# Substitutions in a minibinder against Cmr5

The target was Cmr5 from Nocardiopsis, a protein associated with the type III-B CRISPR RAMP module.

Target sequence: MSTAKRLDNQMAGLAYQILQPGFTLEVRTRMRQLPARLRGGGLAATYAFILSHSGQANAVEKAYTRLAEVIARYVAEHRLIPDGPEQMDPYLFLEQLSKSKMTPTTYTRISLRVEALAGWMSRLSDALEPQSDQGGDRGQE

The site was mostly helical. One stretch, from Gly40 to His53, presented small side chains and accessible backbone. A second ran from Tyr91 to Ser98 and continued through a loop into the helix bearing Pro104 and Tyr107. The binder was a 65-residue minibinder that approached this surface with two helices.

Starting design: SKEEIRRLHRKYQRERNELEEILENLRKKLKKNPSEKLKKLIKLVYKVFEIPQRFFQEELWKIAS

Structure prediction before any mutation:
Amino acid sequence: MSTAKRLDNQMAGLAYQILQPGFTLEVRTRMRQLPARLRGGGLAATYAFILSHSGQANAVEKAYTRLAEVIARYVAEHRLIPDGPEQMDPYLFLEQLSKSKMTPTTYTRISLRVEALAGWMSRLSDALEPQSDQGGDRGQE
Amino acid sequence: SKEEIRRLHRKYQRERNELEEILENLRKKLKKNPSEKLKKLIKLVYKVFEIPQRFFQEELWKIAS
């Protein structure tokens, strides 16, 4: 099996695992929006936007938190940042993008990989039935 | 080429503009409800704010060389 085919299988498996627990309508909505946001705004701005809306106060904040965590875990597990941390929370991931060692070539490569992840999550979210979030407010973002 | 430089500039200018808007909104939130978590996020977004300018200059240098 080629490296490209193995990577595609890993992305599909990862997306399934990530989407199973706590897949709410708010999560589905943000996953469907994510590919276009990344193409339009770029990786760093999109991720900063996600973090600025992250939290635990309502279903929308929890959904943004979920997206931020999924992305950071993916980047760390696949070692996309050269000499980067083996584990990353969302704040550490955004910090890694700001480091002087980060190059435009590496940044673009990470961006493309995160866009691919977002594409898989978006397609999978269309296929799955969301669960109600308990007591959360839906918000508009 | 001229067109390549223009596309590169638009790419990074858009990201810079979005980061600036995010930073302004976070500063407003901090004034209303100060918190250490929000201060930490603002500092991090401020560090990331430099990315579009630096990357534009680095890529422009490669095109010109």

Nothing was tested at the bench, so all structures and changes in binding described here are model predictions. Each round was made from the running best and compared with it. Substitutions always refer to the binder, and target residues are identified as such.

## Round 1: Glu15Ala

Glu15Ala, in the first helix, decreased predicted affinity. The glutamate had rested against target Gly42 and Ala45 while hydrogen bonding to the backbone of target Ala44 and Ala45 and to target Tyr107. Alanine only grazed target Gly41 and Ala45. A methyl group cannot form hydrogen bonds, which probably accounted for the loss, and the starting design remained the running best.

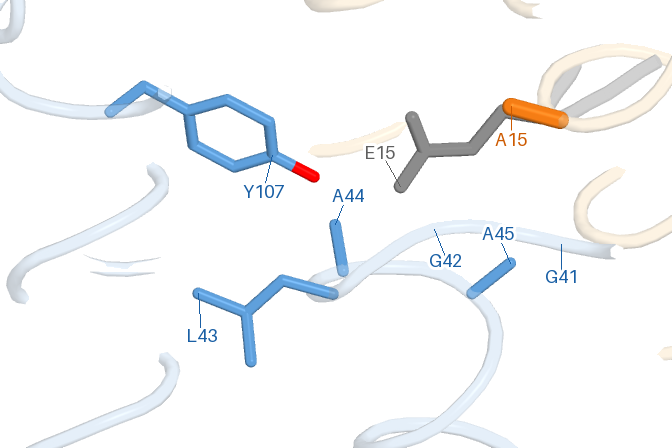
Glu15Ala beside target Gly42, Ala44, Ala45 and Tyr107, with the old side chain in gray, the new one in orange and target residues in blue. These views use one predicted model apiece and draw its polar contacts as dashes; the text follows the consensus of the predictions, so the two can differ.

## Round 2: Leu41Trp

With Leu41Trp, in the second helix, predicted affinity decreased sharply. Leucine had nestled against target Leu51, Ser52 and Tyr91. The tryptophan variant could not be placed on the target with confidence, so its contacts were unknown. The large, rigid indole may have been too bulky for this spot, and leucine stayed.

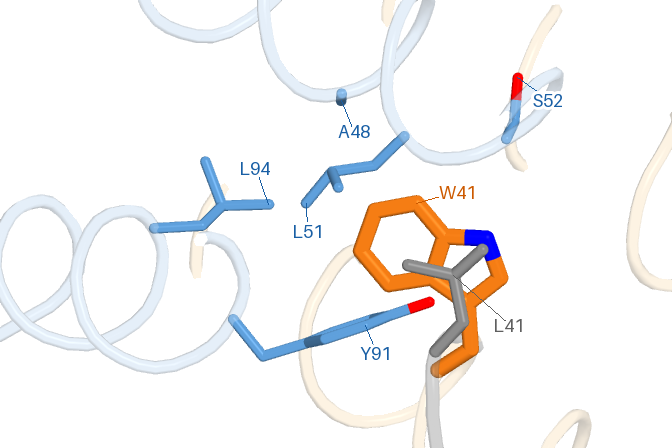
Leu41Trp with target Leu51, Ser52 and Tyr91.

## Round 3: Tyr46Gln

Predicted affinity increased with Tyr46Gln, in the second helix. Neither side chain made a lasting contact with the target, so the interface offered no explanation. Glutamine suits an exposed helical position and might have helped indirectly, through the binder's own fold. This design became the running best.

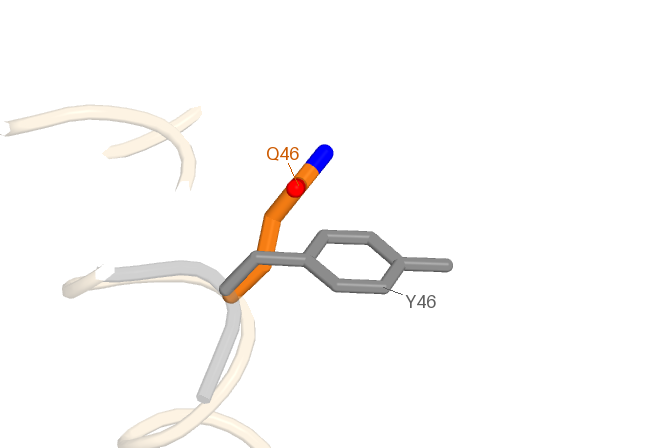
Tyr46Gln, with no target residue near enough to be drawn.

## Round 4: Leu41Ala

Leu41Ala brought a large decrease in predicted affinity. Alanine still reached target Tyr91 but no longer met target Leu51 or Ser52, and binder Arg54 lost its hold on target Ser100. Together with the tryptophan result, this suggested that position 41 needed a hydrophobic side chain of about leucine's size, long enough to span the gap without crowding it. The substitution was discarded.

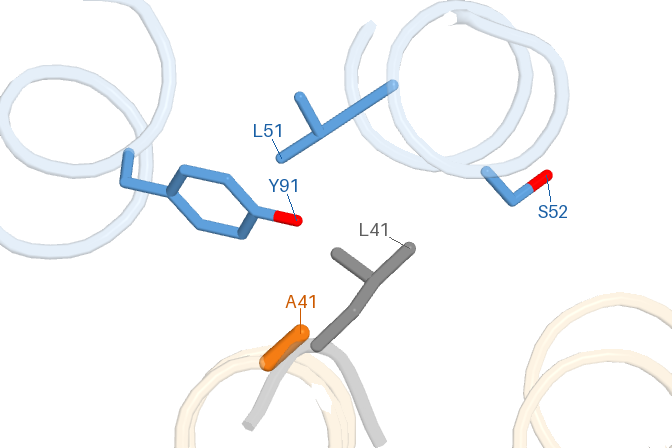
Leu41Ala with target Leu51, Ser52 and Tyr91.

## Round 5: Val48Phe

Val48Phe, in the second helix, lowered predicted affinity. Valine had leaned on target Leu94, whereas phenylalanine also reached target Ala44, Leu97 and Ser98. Nearby, binder Lys47 gained contact with target Ser98, but binder Leu44 parted from target Tyr91. The inflexible ring may have disturbed how the helix sat, despite covering more surface. Valine was retained.

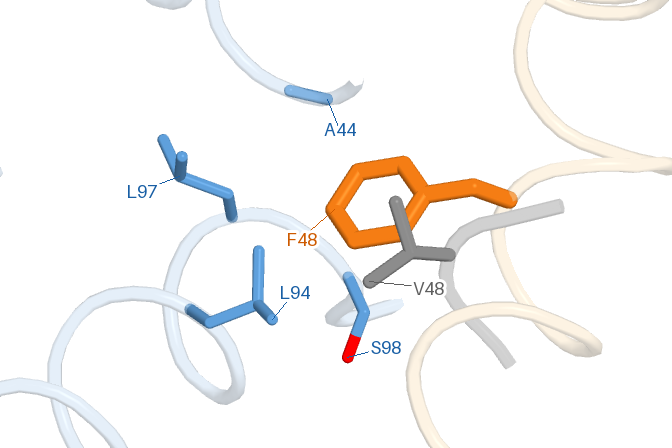
Val48Phe among target Ala44, Leu94, Leu97 and Ser98.

## Round 6: Glu18Gly

The substitution Glu18Gly, in the first helix, increased predicted affinity. Glutamate had only brushed target Gly41 and Ala45, and glycine made no persistent contact. Binder Arg54 also lost a hydrogen bond to the backbone of target Ser100. The contacts did not explain the gain, and glycine usually destabilizes helices, although removing a charge with no partner at the interface edge might have helped. Gly18 joined Gln46 in the running best.

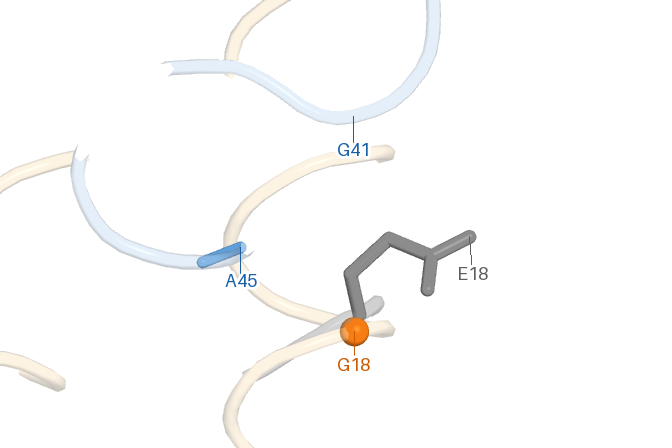
Glu18Gly near target Gly41 and Ala45.

## Round 7: Leu19Val and Phe55Leu

When Leu19Val and Phe55Leu were combined, predicted affinity decreased steeply. In the first helix, valine kept leucine's contact with target Ala45. In the second, phenylalanine had lain across target Met102, Thr103, Pro104 and Tyr107, and leucine held only the tyrosine. Binder Glu59 also left target Pro104, and binder Arg54 lost its hydrogen bond to the backbone of target Lys99.

Shrinking two hydrophobic side chains together may have shifted the binder, but the pair could not show which substitution was responsible. Neither was kept.

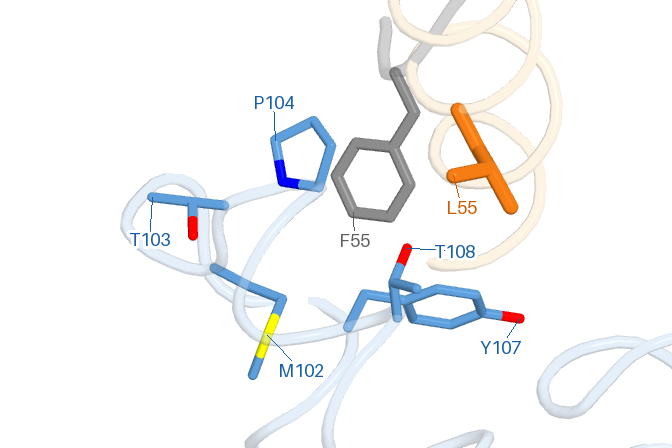
Phe55Leu with target Met102, Thr103, Pro104 and Tyr107.

## Round 8: Leu19Arg

A large decrease in predicted affinity followed Leu19Arg. Leucine had covered target Ala45, while arginine found no stable partner. Binder Glu15 lost both its packing and its hydrogen bond with that same alanine, and binder Leu41 separated from target Tyr91. New hydrogen bonds from binder Lys11 and Lys29 did not compensate. A long, charged side chain appeared poorly matched to this small nonpolar patch, and Leu19 stayed.

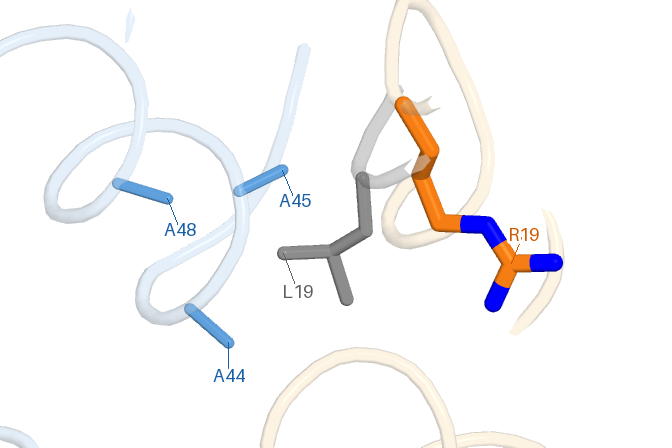
Leu19Arg near target Ala44, Ala45 and Ala48.

## Round 9: Glu15Met and Glu58Leu

Glu15Met together with Glu58Leu decreased predicted affinity. Methionine lay against target Tyr107 but reproduced none of glutamate's hydrogen bonds. In the second helix, Leu58 touched target Pro104 just as glutamate had. The missing polar interactions at position 15 were the likelier cause, in line with round 1, though the two effects were not separated. The running best was unchanged.

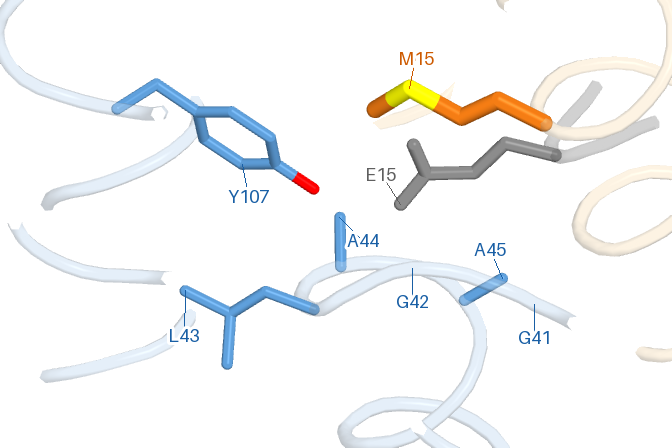
Glu15Met with target Gly42, Ala44, Ala45 and Tyr107.

## Round 10: Val48Arg

Val48Arg left predicted affinity about the same. Arginine exchanged valine's contact with target Leu94 for contacts with target Ala44, Leu97, Ser98 and Tyr107, and it hydrogen bonded to the backbone of target Leu97. Meanwhile, binder Glu15 lost packing against target Gly42 and Ala45, and binder Ile51 drew away from target Leu97.

Gains and losses may have cancelled. Since arginine was tolerated where phenylalanine was not, shape and flexibility seemed to matter more here than size alone. Valine remained in the running best.

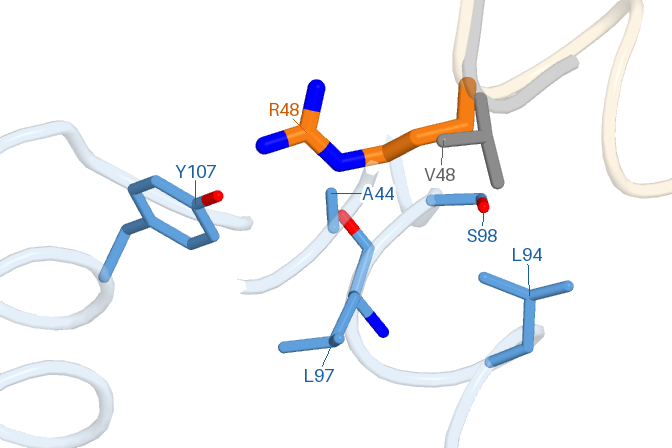
Val48Arg with target Ala44, Leu94, Leu97, Ser98 and Tyr107.

## Round 11: Ile22Thr and Pro52Ile

The pairing of Ile22Thr and Pro52Ile increased predicted affinity. In the first helix, Ile22 had touched target Ala45, Ala48 and Phe49, and threonine kept only Ala48. In the second, Pro52 had made no regular contact, whereas isoleucine settled against target Ala44 and Tyr107. Binder Glu15 added a hydrogen bond to the backbone of target Leu43, and binder Val45 reached target Ala48.

Replacing proline could have both regularized the helix and filled a hydrophobic space, but neither substitution was tried alone, so the credit belonged to the pair. Both entered the running best.

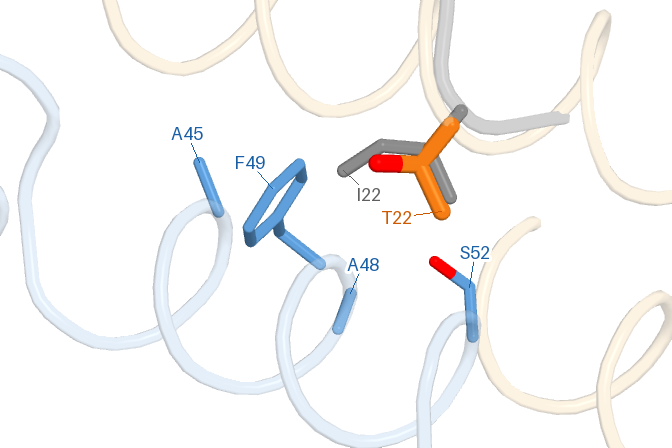
Ile22Thr beside target Ala45, Ala48 and Phe49.

## Round 12: Glu58Ile

Predicted affinity was essentially unchanged by Glu58Ile. Both side chains rested on target Pro104, and nothing else shifted. This peripheral contact seemed to need only a few side-chain carbons, which glutamate already supplied. The substitution was not carried forward.

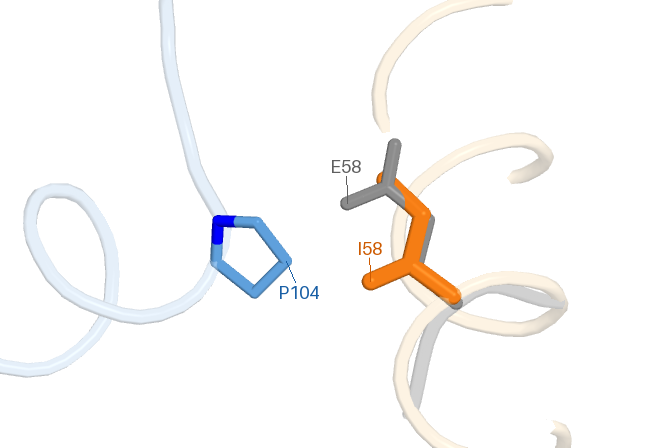
Glu58Ile next to target Pro104.

## Round 13: Glu15Ser and Lys28Ala

Glu15Ser with Lys28Ala made little difference to predicted affinity. Serine gave up glutamate's hydrogen bonds to target Leu43, Ala44, Ala45 and Tyr107 but formed one to the backbone of target Gly41, and binder Arg14 came to lie against target Gly40. Position 28, in the first helix, stayed clear of the target in both forms.

A small polar residue may have stood in for glutamate by bonding to nearby backbone, although an offsetting effect of Ala28 could not be excluded. The running best stood.

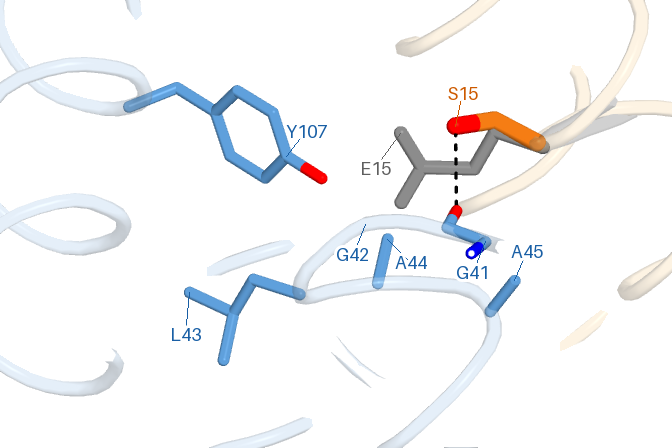
Glu15Ser with target Gly41, Leu43, Ala44, Ala45 and Tyr107.

## Round 14: Thr22Tyr and Lys29Asn

Thr22Tyr and Lys29Asn together decreased predicted affinity by a wide margin. Threonine had touched only target Ala48. Tyrosine spread over target Ala48, Phe49 and Ser52, hydrogen bonding to the Ala48 backbone and to Ser52. The shorter Asn29, however, lost lysine's hydrogen bond to the backbone of target Ser52. Binder Leu26 also left that serine, and binder Glu15 lost its grip on target Ala45.

The ring may have pushed the first helix out of position, the lysine may have been a needed tether, or both. The pair was dropped.

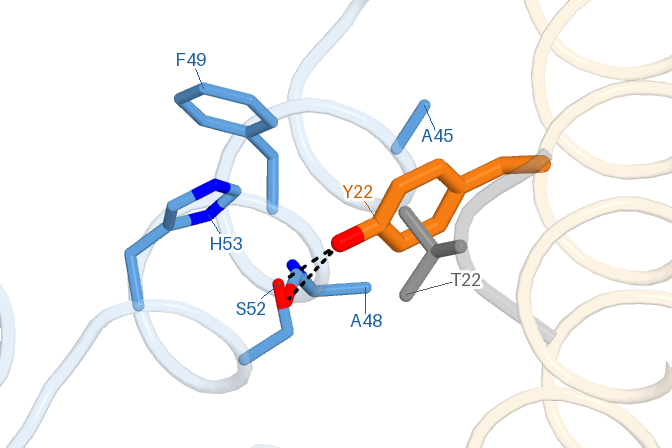
Thr22Tyr with target Ala48, Phe49 and Ser52.

## Round 15: Phe55Leu and Glu58Asn

With Phe55Leu and Glu58Asn, predicted affinity held roughly level. This time Leu55 preserved phenylalanine's contacts with target Met102, Thr103, Pro104 and Tyr107. Asn58 only skimmed target Pro104, while binder Ile51 gained contact with target Lys99 and Met102.

An aromatic ring therefore seemed dispensable at position 55 in this setting. That cast some suspicion on Leu19Val in round 7, but the running best had since acquired Thr22 and Ile52, so the comparison was inexact. Neither substitution was adopted.

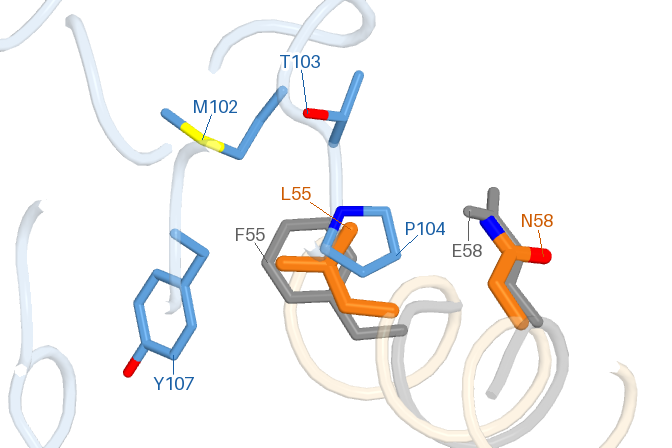
Phe55Leu and Glu58Asn with target Met102, Thr103, Pro104 and Tyr107.

## Round 16: Glu15Ile

Glu15Ile caused a large decrease in predicted affinity. Glutamate's hydrogen bonds to the target backbone and Tyr107 disappeared, and isoleucine made only glancing contact with target Gly41 and Ala45. Binder Ile52 also lost target Ala44, and binder Lys37 lost target Tyr91. A branched, nonpolar side chain probably left the backbone groups here unsatisfied while hindering close approach. Glutamate was kept.

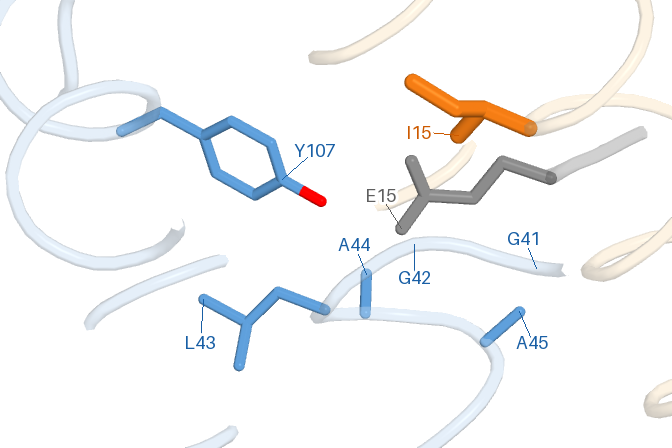
Glu15Ile with target Gly41, Leu43, Ala44, Ala45 and Tyr107.

## The resulting design

The best design overall came from round 11 and carried Glu18Gly, Ile22Thr, Tyr46Gln and Pro52Ile. Its predicted affinity was far higher than that of the starting design, and its interface was modelled with confidence.

Final design: SKEEIRRLHRKYQRERNGLEETLENLRKKLKKNPSEKLKKLIKLVQKVFEIIQRFFQEELWKIAS

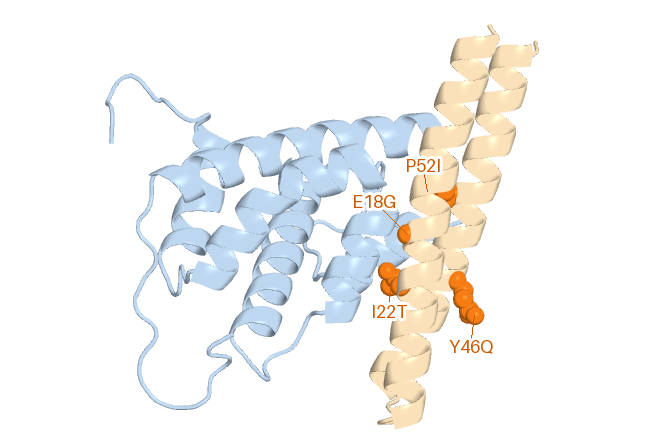
The whole final complex, with the target in pale blue, the binder in pale orange and side chains that differ from the start as orange spheres.

## What this target wants from a binder

The predictions favored a hydrogen-bonding side chain at binder position 15, facing the target backbone from Gly41 to Ala45. Glutamate bridged that stretch and target Tyr107, and serine was tolerated in a paired change. Every design with a nonpolar residue there lost predicted affinity.

They also favored medium-sized aliphatic residues at the core, notably Leu41 against target Leu51 and Tyr91, and Leu19 over target Ala45. Valine sufficed at position 48, where arginine was neutral. Ile52, against target Ala44 and Tyr107, was favored in combination with Thr22. Position 55 covered the target surface from Met102 to Tyr107 with phenylalanine or, in one setting, leucine, while position 58 appeared permissive. Binder Lys29 and Arg54 supplied further hydrogen bonds to target backbone, though their value was never isolated. Gln46 and Gly18 were favored without any direct contact.

The predictions argued against alanine at position 41, arginine at 19, and new aromatic rings at 41, 48 and possibly 22. Touching more of the target did not by itself raise predicted affinity, and the favored side chains seemed to be those that fitted without displacing their neighbors.